The target was chorismate mutase from Methanomicrobia, possibly a single domain of the enzyme.

Target sequence: MSLEHIRMDIARVDDDIIRLLARRMELAELVLKEKKRLGLPINDDRQNALVLKRAMEKATELNVDTAAVREVFSILIRMSIDRQHEMSGEGNL

Starting nanobody (VHH) binder, numbered sequentially along its chain: QVQLQESGGGLVQAGGSLRLSCAASGSSVSSNVVTWYRQAPGKQREWVATMESNGIATYASSVEGRFTLSRDNAKNTVYLQMNSLKPEDTAVYYCNLLTRRGQYWGQGTQVTVSS

Modelled complex:
């Protein structure tokens, strides 16, 4: 396989990553609607820790650097919380 | 300058216990995330346990129920209590501090569990 073909495959993977990020943000909006229905707070430290645990265990299973995956998922969690605050009118607290 | 010093490793018989320490300087364990990793020869580095800045502790399934994290903010130190040790727990254990500026690693401490 040529370097050019490998780079084209990487670009396709990157597109898929962005699409999944967009889907994850849509789900963050649905989570906010359900939290409002149940009277729950936006920030849920226990749930955030569980998300990170699952990500790090999956990274171990797939032989991906878990420390790097931890950083990525910390950003993803921040993005979701920020979006939920924006939709609620509270801003980034 | 952020520095981490692991200690408490050694040789122990299966079923025994050890307590690892990760002492930090130059940054606070209470405002950052402390993670223990381990690496056995010829294997990939494996996540063991994480102490979140807010004090929530999580564990890999392979150690849950046997290992316990604790934190002493006055000593700026995180501890990993390892009970019911098994030969497969044999590894170099590394402490990692994740800050806003990046990650910092200790030198590692060897844990050897004999049958």
């Amino acid at each position: 396989m040529s370097l050019e073909h490998i780079r084209m495959d990487i670009a396709r993977v990157d597109d898929d990553i962005i699409r999944l990020l967009a889907r994850r943000m849509e789900l963050a909006e649905l989570v906010l609607k359900e939290k409002k229905r149940l009277g729950l707070p936006i920030n849920d430290d226990r749930q955030n820790a569980l998300v990170l645990k699952r990500a790090m265990e999956k990274a171990t299973e797939l032989n991906v650097d878990t420390a790097a995956v931890r950083e990525v998922f910390s950003i993803l969690i921040r993005m979701s919380i920020d979006r939920q605050h924006e939709m609620s009118g509270e801003g980034n607290l | 300058q952020v520095q981490l010093q692991e200690s408490g490793g050694g040789l122990v018989q299966a079923g025994g216990s050890l307590r690892l320490s990760c002492a930090a300087s130059g940054s606070s364990v209470s405002s950052n995330v402390v993670t223990w990793y381990r690496q056995a020869p010829g294997k990939q580095r494996e996540w063991v346990a994480t102490m979140e800045s807010n004090g929530i502790a999580t564990y890999a399934s392979s150690v849950e129920g046997r290992f316990t994290l604790s934190r002493d903010n006055a000593k700026n130190t995180v501890y990993l209590q390892m009970n019911s040790l098994k030969p497969e727990d044999t590894a170099v254990y590394y402490c990692n501090l994740l800050t806003r500026r990046g990650q910092y690693w200790g030198q590692g401490t060897q844990v050897t569990v004999s049958s």

All structures and binding effects described here are model predictions, and experiments might show something different.

## Candidate 1: Q103->W

In the binder's CDR3, Q103 lay against the target's E71 and hydrogen-bonded to it. The Q103->W candidate was a poorer predicted binder than the starting design, which remained the reference. It could not be placed on the target with confidence, so its contacts were unknown. A bulky, largely nonpolar indole may have been an awkward neighbour for the carboxylate.

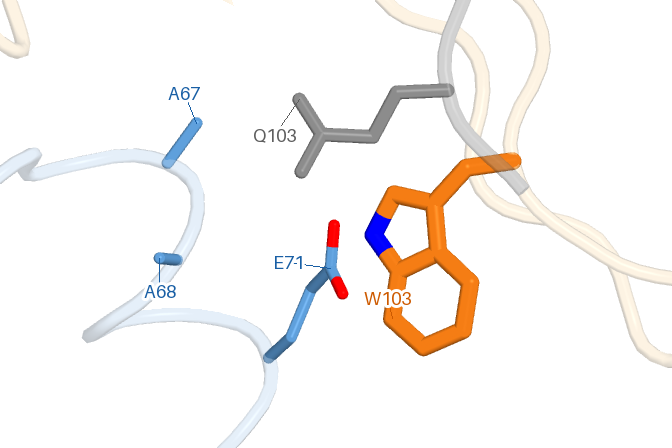
Q103->W is shown near the target's A67, A68 and E71, with the old side chain in gray, the new one in orange and target residues in blue. Dashes in these pictures mark polar contacts in a single prediction; the text counts only contacts that most of the models share.

## Candidate 2: T50->V

T50, in CDR2, only grazed the target's M56 and R70. Replacing it with the similarly sized valine left predicted affinity about the same, and the reference was retained. V50 packed against M56, but the binder lost its contacts from V33 to R70 and from T58 to A49, along with the backbone hydrogen bond from S61 to E57. These losses may have offset the new hydrophobic contact.

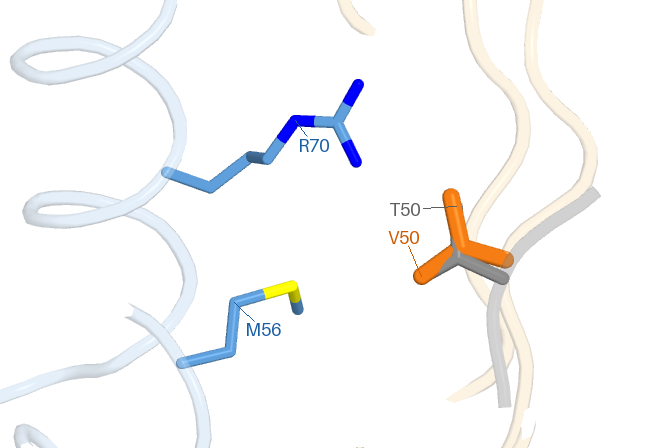
T50->V is shown with the target's M56 and R70.

## Candidate 3: L98->D

The mutation L98->D placed an acid in CDR3, where leucine had rested against the target's E71. This candidate outperformed the reference in silico and replaced it.

D98 itself made no stable contact with the target, and the binder's V33 no longer touched R70. The gains lay in the framework: Q44 packed against the target's V64, and R45 formed backbone hydrogen bonds with the target's T66. The benefit therefore seemed indirect, perhaps arising from a small shift in how the nanobody sat.

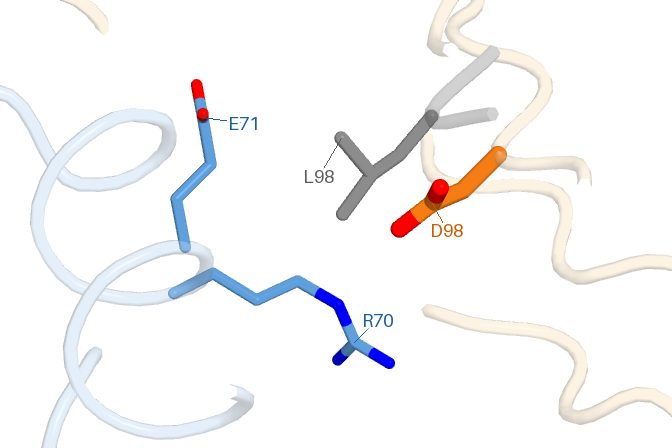
L98->D is shown with the target's R70 and E71.

## Candidate 4: N54->S

The CDR2 residue N54 hydrogen-bonded to the target's D45. Shortening it to serine had no appreciable effect on predicted binding, and the mutation was not kept. S54 touched D45 without the hydrogen bond. The binder's Q44 also lost contact with V64, while its R45 lost a salt bridge to D65 and the backbone-to-backbone bond with T66. None of these interactions appeared indispensable in this candidate.

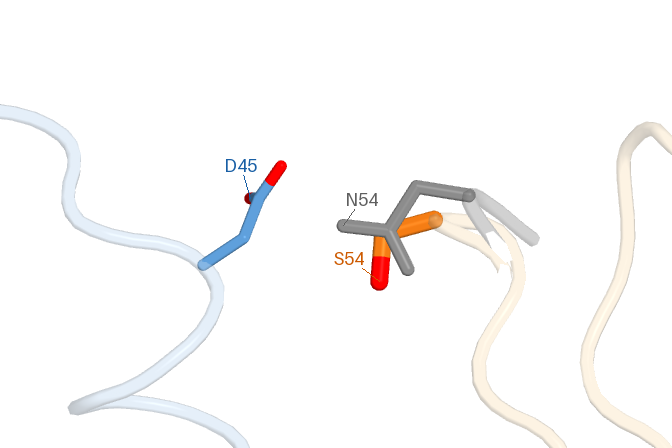
N54->S is shown with the target's D45.

## Candidate 5: Q103->R

In the reference, the binder's Q103 packed against the target's E71. With Q103->R, the nanobody performed comparably in silico, so glutamine stayed. Arginine preserved the packing and added a salt bridge to E71. Such a pair may yield little when it forms at the cost of ordering a long side chain and displacing water from both charges.

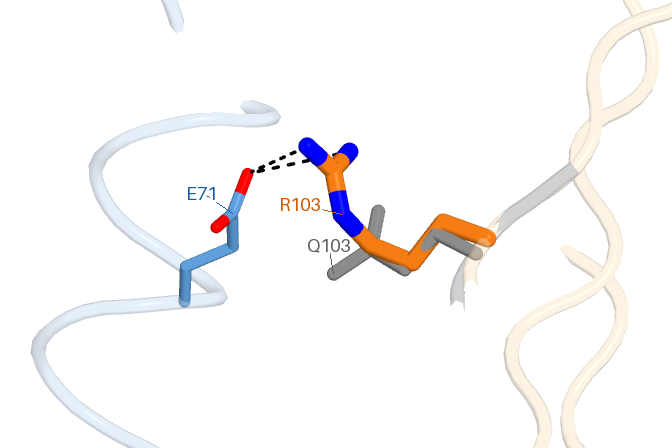
Q103->R is shown with the target's E71.

## Candidate 6: T50->E

T50->E introduced a longer, acidic side chain where the binder's threonine had brushed the target's M56 and R70. The candidate was predicted to bind more weakly and was set aside. E50 nevertheless packed against R70 and formed a salt bridge with it, as did the binder's D98. The likely difficulty was fitting a larger, charged group into a confined space, at a cost the salt bridges did not repay.

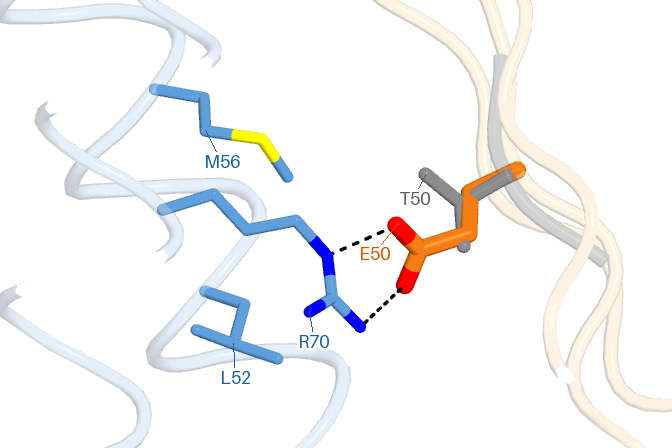
T50->E is shown with the target's L52, M56 and R70.

## Candidate 7: T50->S

T50->S removed a methyl group from the same binder threonine, which had only marginal contact with the target's M56 and R70. Predicted affinity was essentially unchanged, as was the choice of reference. Serine skimmed the same two residues, suggesting that the methyl group contributed little.

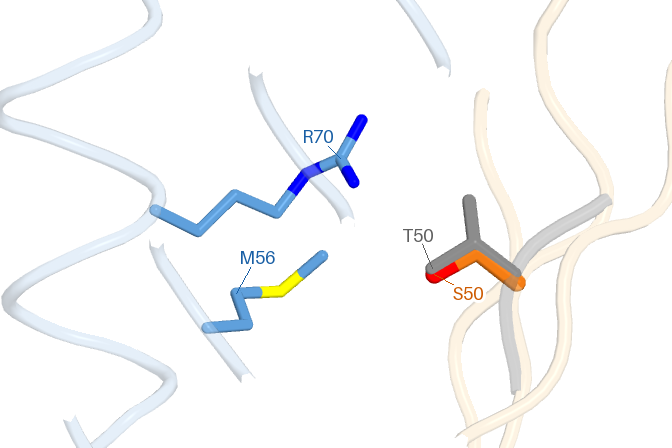
T50->S is shown with the target's M56 and R70.

## Candidate 8: Q103->Y

Tyrosine was substituted for the binder's Q103, which lay against the target's E71. The result was neither a better nor a poorer predicted binder, and it was not carried forward. Y103 also packed against E71. An aromatic ring could evidently be accommodated here, perhaps because its exposed hydroxyl kept the tip polar.

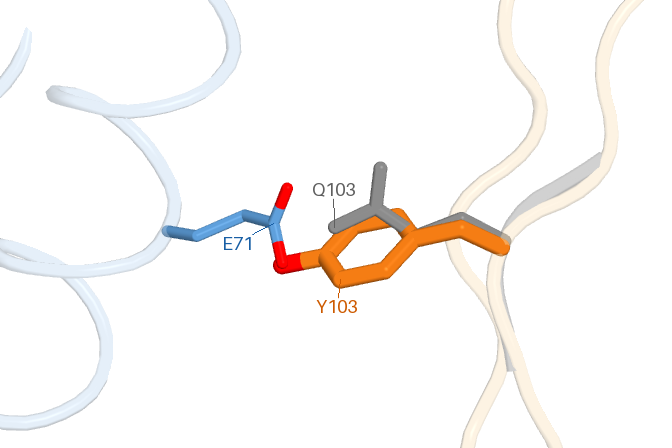
Q103->Y is shown with the target's E71.

## Candidate 9: T50->Q

T50->Q put a long, neutral amide in place of the binder threonine bordering the target's M56 and R70. It underperformed in silico, and the reference stood. Q50 hydrogen-bonded to R70, and D98 gained a salt bridge to that arginine. However, the binder's E52 lost its own bridge to R70, and its I56 came away from D45 and R46. Since glutamine and glutamate both fared poorly, length seemed a likelier cause than charge.

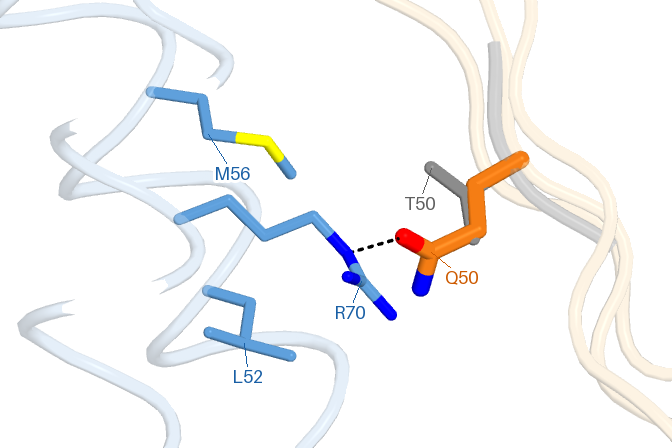
T50->Q is shown with the target's L52, M56 and R70.

## Candidate 10: R101->S

R101, in CDR3, had no persistent contact with the target. The mutation R101->S was expected to enhance affinity, and it joined L98->D in the new reference. Serine made no lasting contact either, so the interface offered no direct explanation. A change in the loop's conformation or in the binder's net charge may have been responsible.

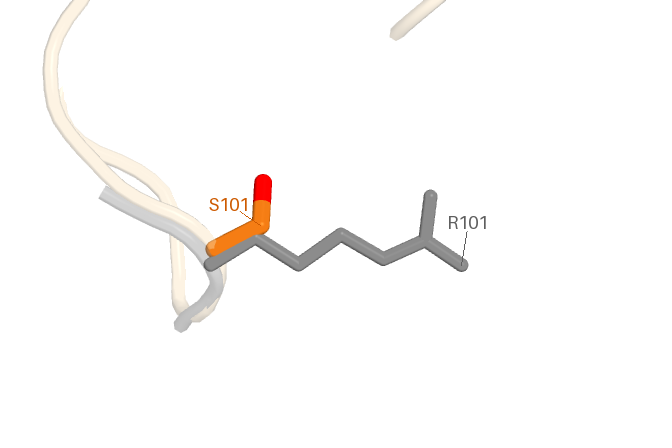
R101->S is shown, with no target residue close enough to be drawn.

## Candidate 11: N54->S

N54->S was now applied to the reference containing S101, in which the binder's N54 still hydrogen-bonded to the target's D45. Predicted binding again held level, and asparagine was retained. S54 merely touched D45. Elsewhere, the binder's T58 packed against K53, while its Q44 lost a backbone hydrogen bond to N63 and contact with D65. The repeated result suggested that the hydrogen bond at position 54 was dispensable.

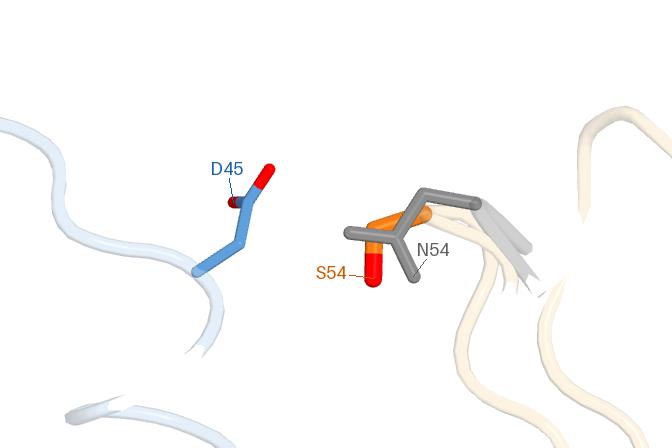
N54->S is shown beside the target's D45.

## Candidate 12: I56->D

The CDR2 residue I56 packed against the target's D45 and R46. Exchanging it for aspartate gave a comparable predicted binder, which was not adopted. D56 found no stable partner, and both the binder's E52 salt bridge to R70 and its N54 hydrogen bond to D45 disappeared. The contacts did not explain why these losses were tolerated, although this end of the interface may have contributed only modestly.

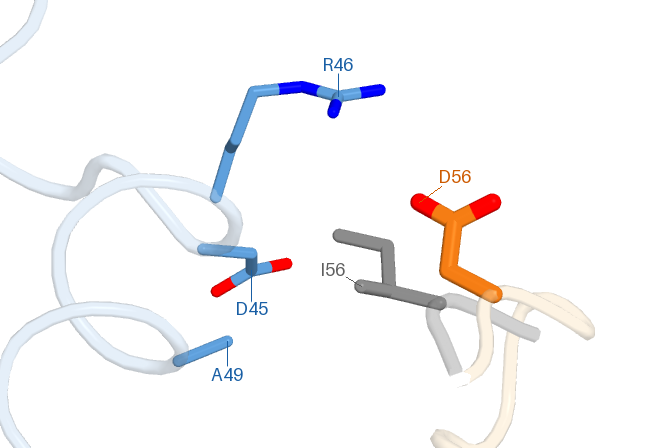
I56->D is shown with the target's D45, R46 and A49.

## Candidate 13: T58->E

T58, also in CDR2, made glancing contact with the target's A49 and K53. T58->E was expected neither to enhance nor to reduce affinity, leaving the reference in place. The glutamate only brushed K53 and formed no salt bridge. The binder's N54 lost its hydrogen bond to D45, and its I56 lost contact with D45 and R46, again suggesting that this patch was forgiving.

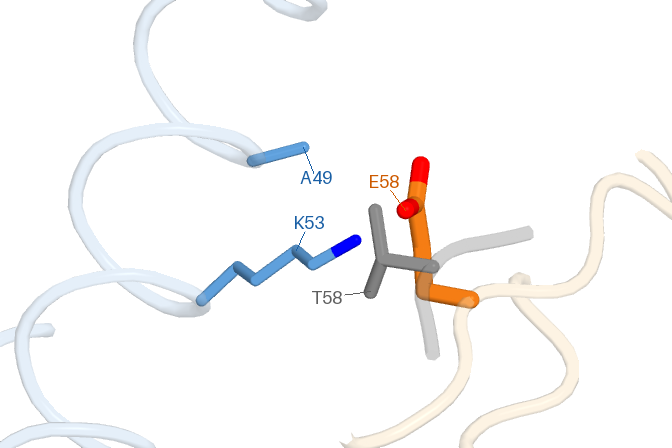
T58->E is shown with the target's A49 and K53.

## Candidate 14: Y59->Q

In CDR2, Y59 hydrogen-bonded through its backbone to the target's K53. The Y59->Q candidate roughly matched the reference in silico and did not displace it. Q59 kept the same bond, presumably because a main-chain interaction had no need of the aromatic ring.

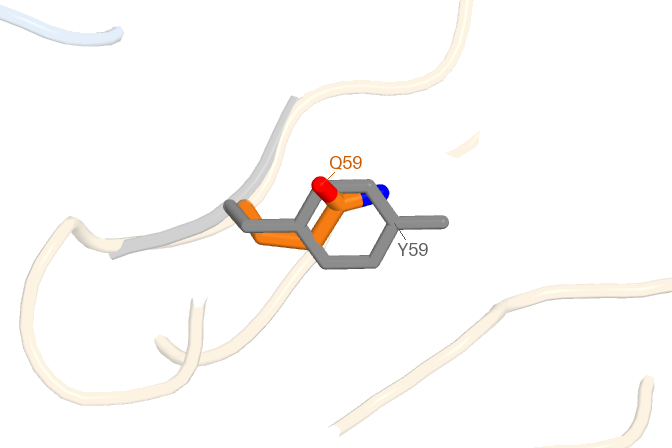
Y59->Q is shown, with no target residue near enough to be drawn.

## Candidate 15: A57->I

The mutation A57->I enlarged a CDR2 residue that had no sustained contact with the target. This candidate was predicted to bind more tightly and became the reference, retaining D98 and S101. I57 likewise stayed clear of the target, but the binder's N54 now packed against D45. Isoleucine's branched side chain favors an extended backbone and may have steadied CDR2, though the contacts alone could not establish this.

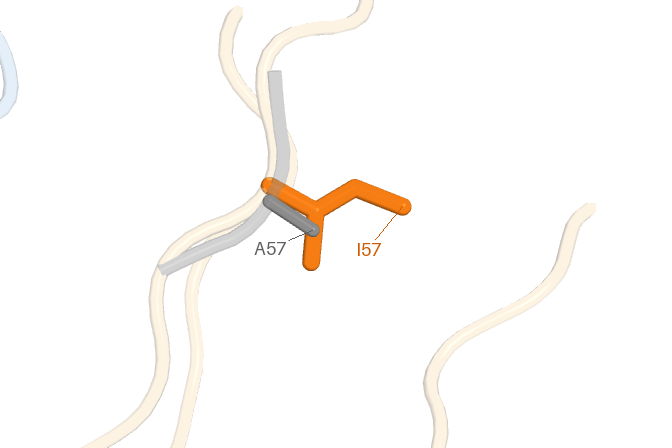
A57->I is shown, with no target residue within drawing range.

## Candidate 16: T50->Y

T50->Y introduced an aromatic ring where the binder's threonine scarcely reached the target's M56 and R70. The candidate was a far poorer predicted binder and was discarded.

Y50 packed against both residues, while the binder's T35 gained a hydrogen bond to R70 and its T58 gained contact with K53. Against this, the binder lost the E52 salt bridge to R70, the N54 hydrogen bond to D45 and the packing of Y37 against T66. The ring probably acted as a wedge, consistent with a site that tolerated valine and serine but none of the longer side chains tried.

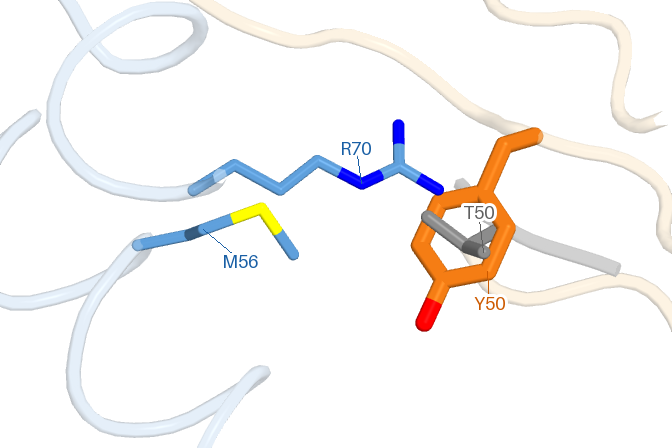
T50->Y is shown with the target's M56 and R70.

## Candidate 17: Q103->F

By this stage the binder's Q103 made only faint contact with the target's E71. Mutation to phenylalanine was expected to reduce affinity and was not kept. F103 did pack against E71, but offered the carboxylate no polar partner. Glutamine, arginine and tyrosine all ended in polar groups, whereas phenylalanine and tryptophan were more hydrophobic. That difference may explain the pattern, although the variants were not all compared with the same reference.

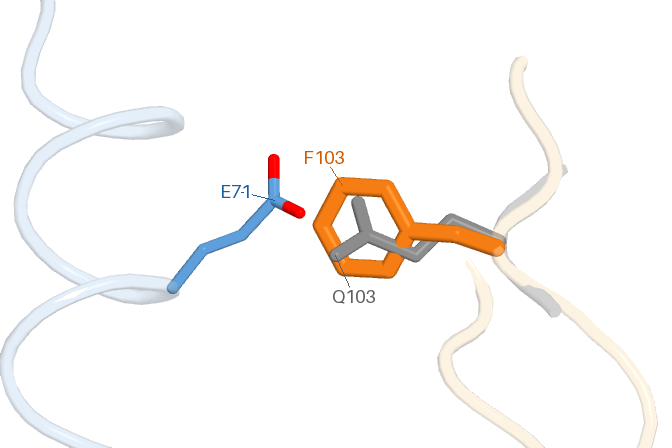
Q103->F is shown with the target's E71.

## Candidate 18: N54->R

The binder's N54 both packed against and hydrogen-bonded to the target's D45. N54->R was predicted to bind about as tightly, so the reference was unchanged. Arginine maintained the packing and formed a salt bridge with D45. As with serine, altering the interaction mattered little, possibly because water competed for this peripheral acid.

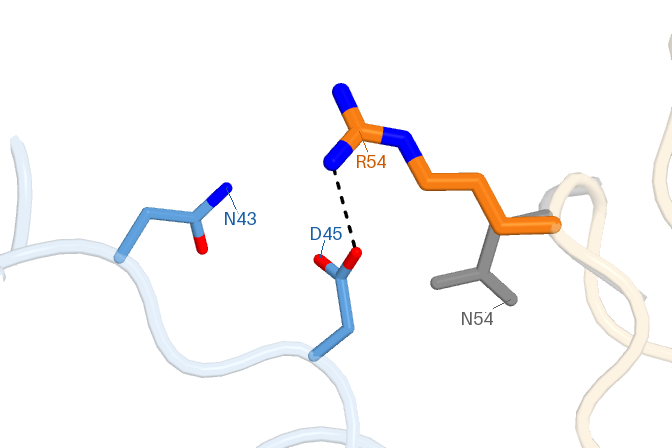
N54->R is shown with the target's N43 and D45.

## The resulting design

Candidate 15 was the best overall, combining L98->D, R101->S and A57->I. It was a far better predicted binder than the starting nanobody, and its interface was modelled with confidence.

Final sequence: QVQLQESGGGLVQAGGSLRLSCAASGSSVSSNVVTWYRQAPGKQREWVATMESNGIITYASSVEGRFTLSRDNAKNTVYLQMNSLKPEDTAVYYCNLDTRSGQYWGQGTQVTVSS

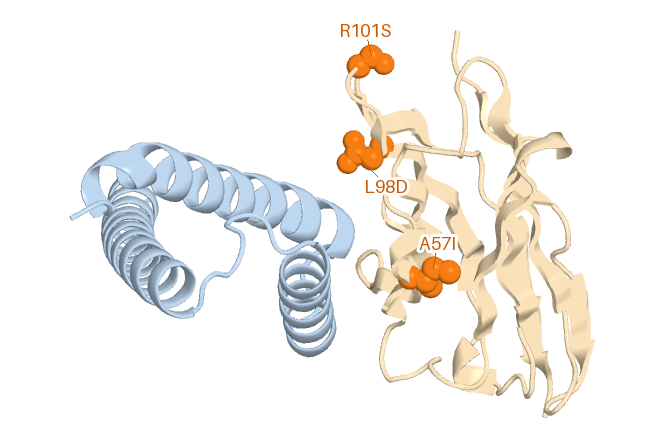
The final complex is shown with the target in pale blue, the binder in pale orange and the side chains that differ from the start as orange spheres.

## What the predictions favored

The modelled interface rested largely on the binder's framework. Its aromatic W47 covered the target's K53, M56, E57 and T66, while Y37 packed against T66 and A67, and W105 against A67. The binder's Q44 and R45 engaged the target's N63 to T66 through packing, backbone hydrogen bonds and a salt bridge from R45 to D65. Its E46 touched the target's T60, its S61 hydrogen-bonded to E57, and its acidic E64 paired with K53. None of these binder positions was mutated, so their importance was inferred from contacts alone.

In CDR2, the acidic E52 paired with the target's R70, and the backbone of Y59 bonded to K53. The binder's N54 and I56 met the target around D45 and R46, but positions 54, 56, 58 and 59 all tolerated the substitutions tried. The predictions favored a small residue at binder position 50 and a polar-tipped one at 103, together with D98, S101 and I57, none of which steadily touched the target. They disfavored long or bulky side chains at 50 and hydrophobic aromatics at 103, and gave no reward for simply adding a salt bridge to the target's D45, R70 or E71.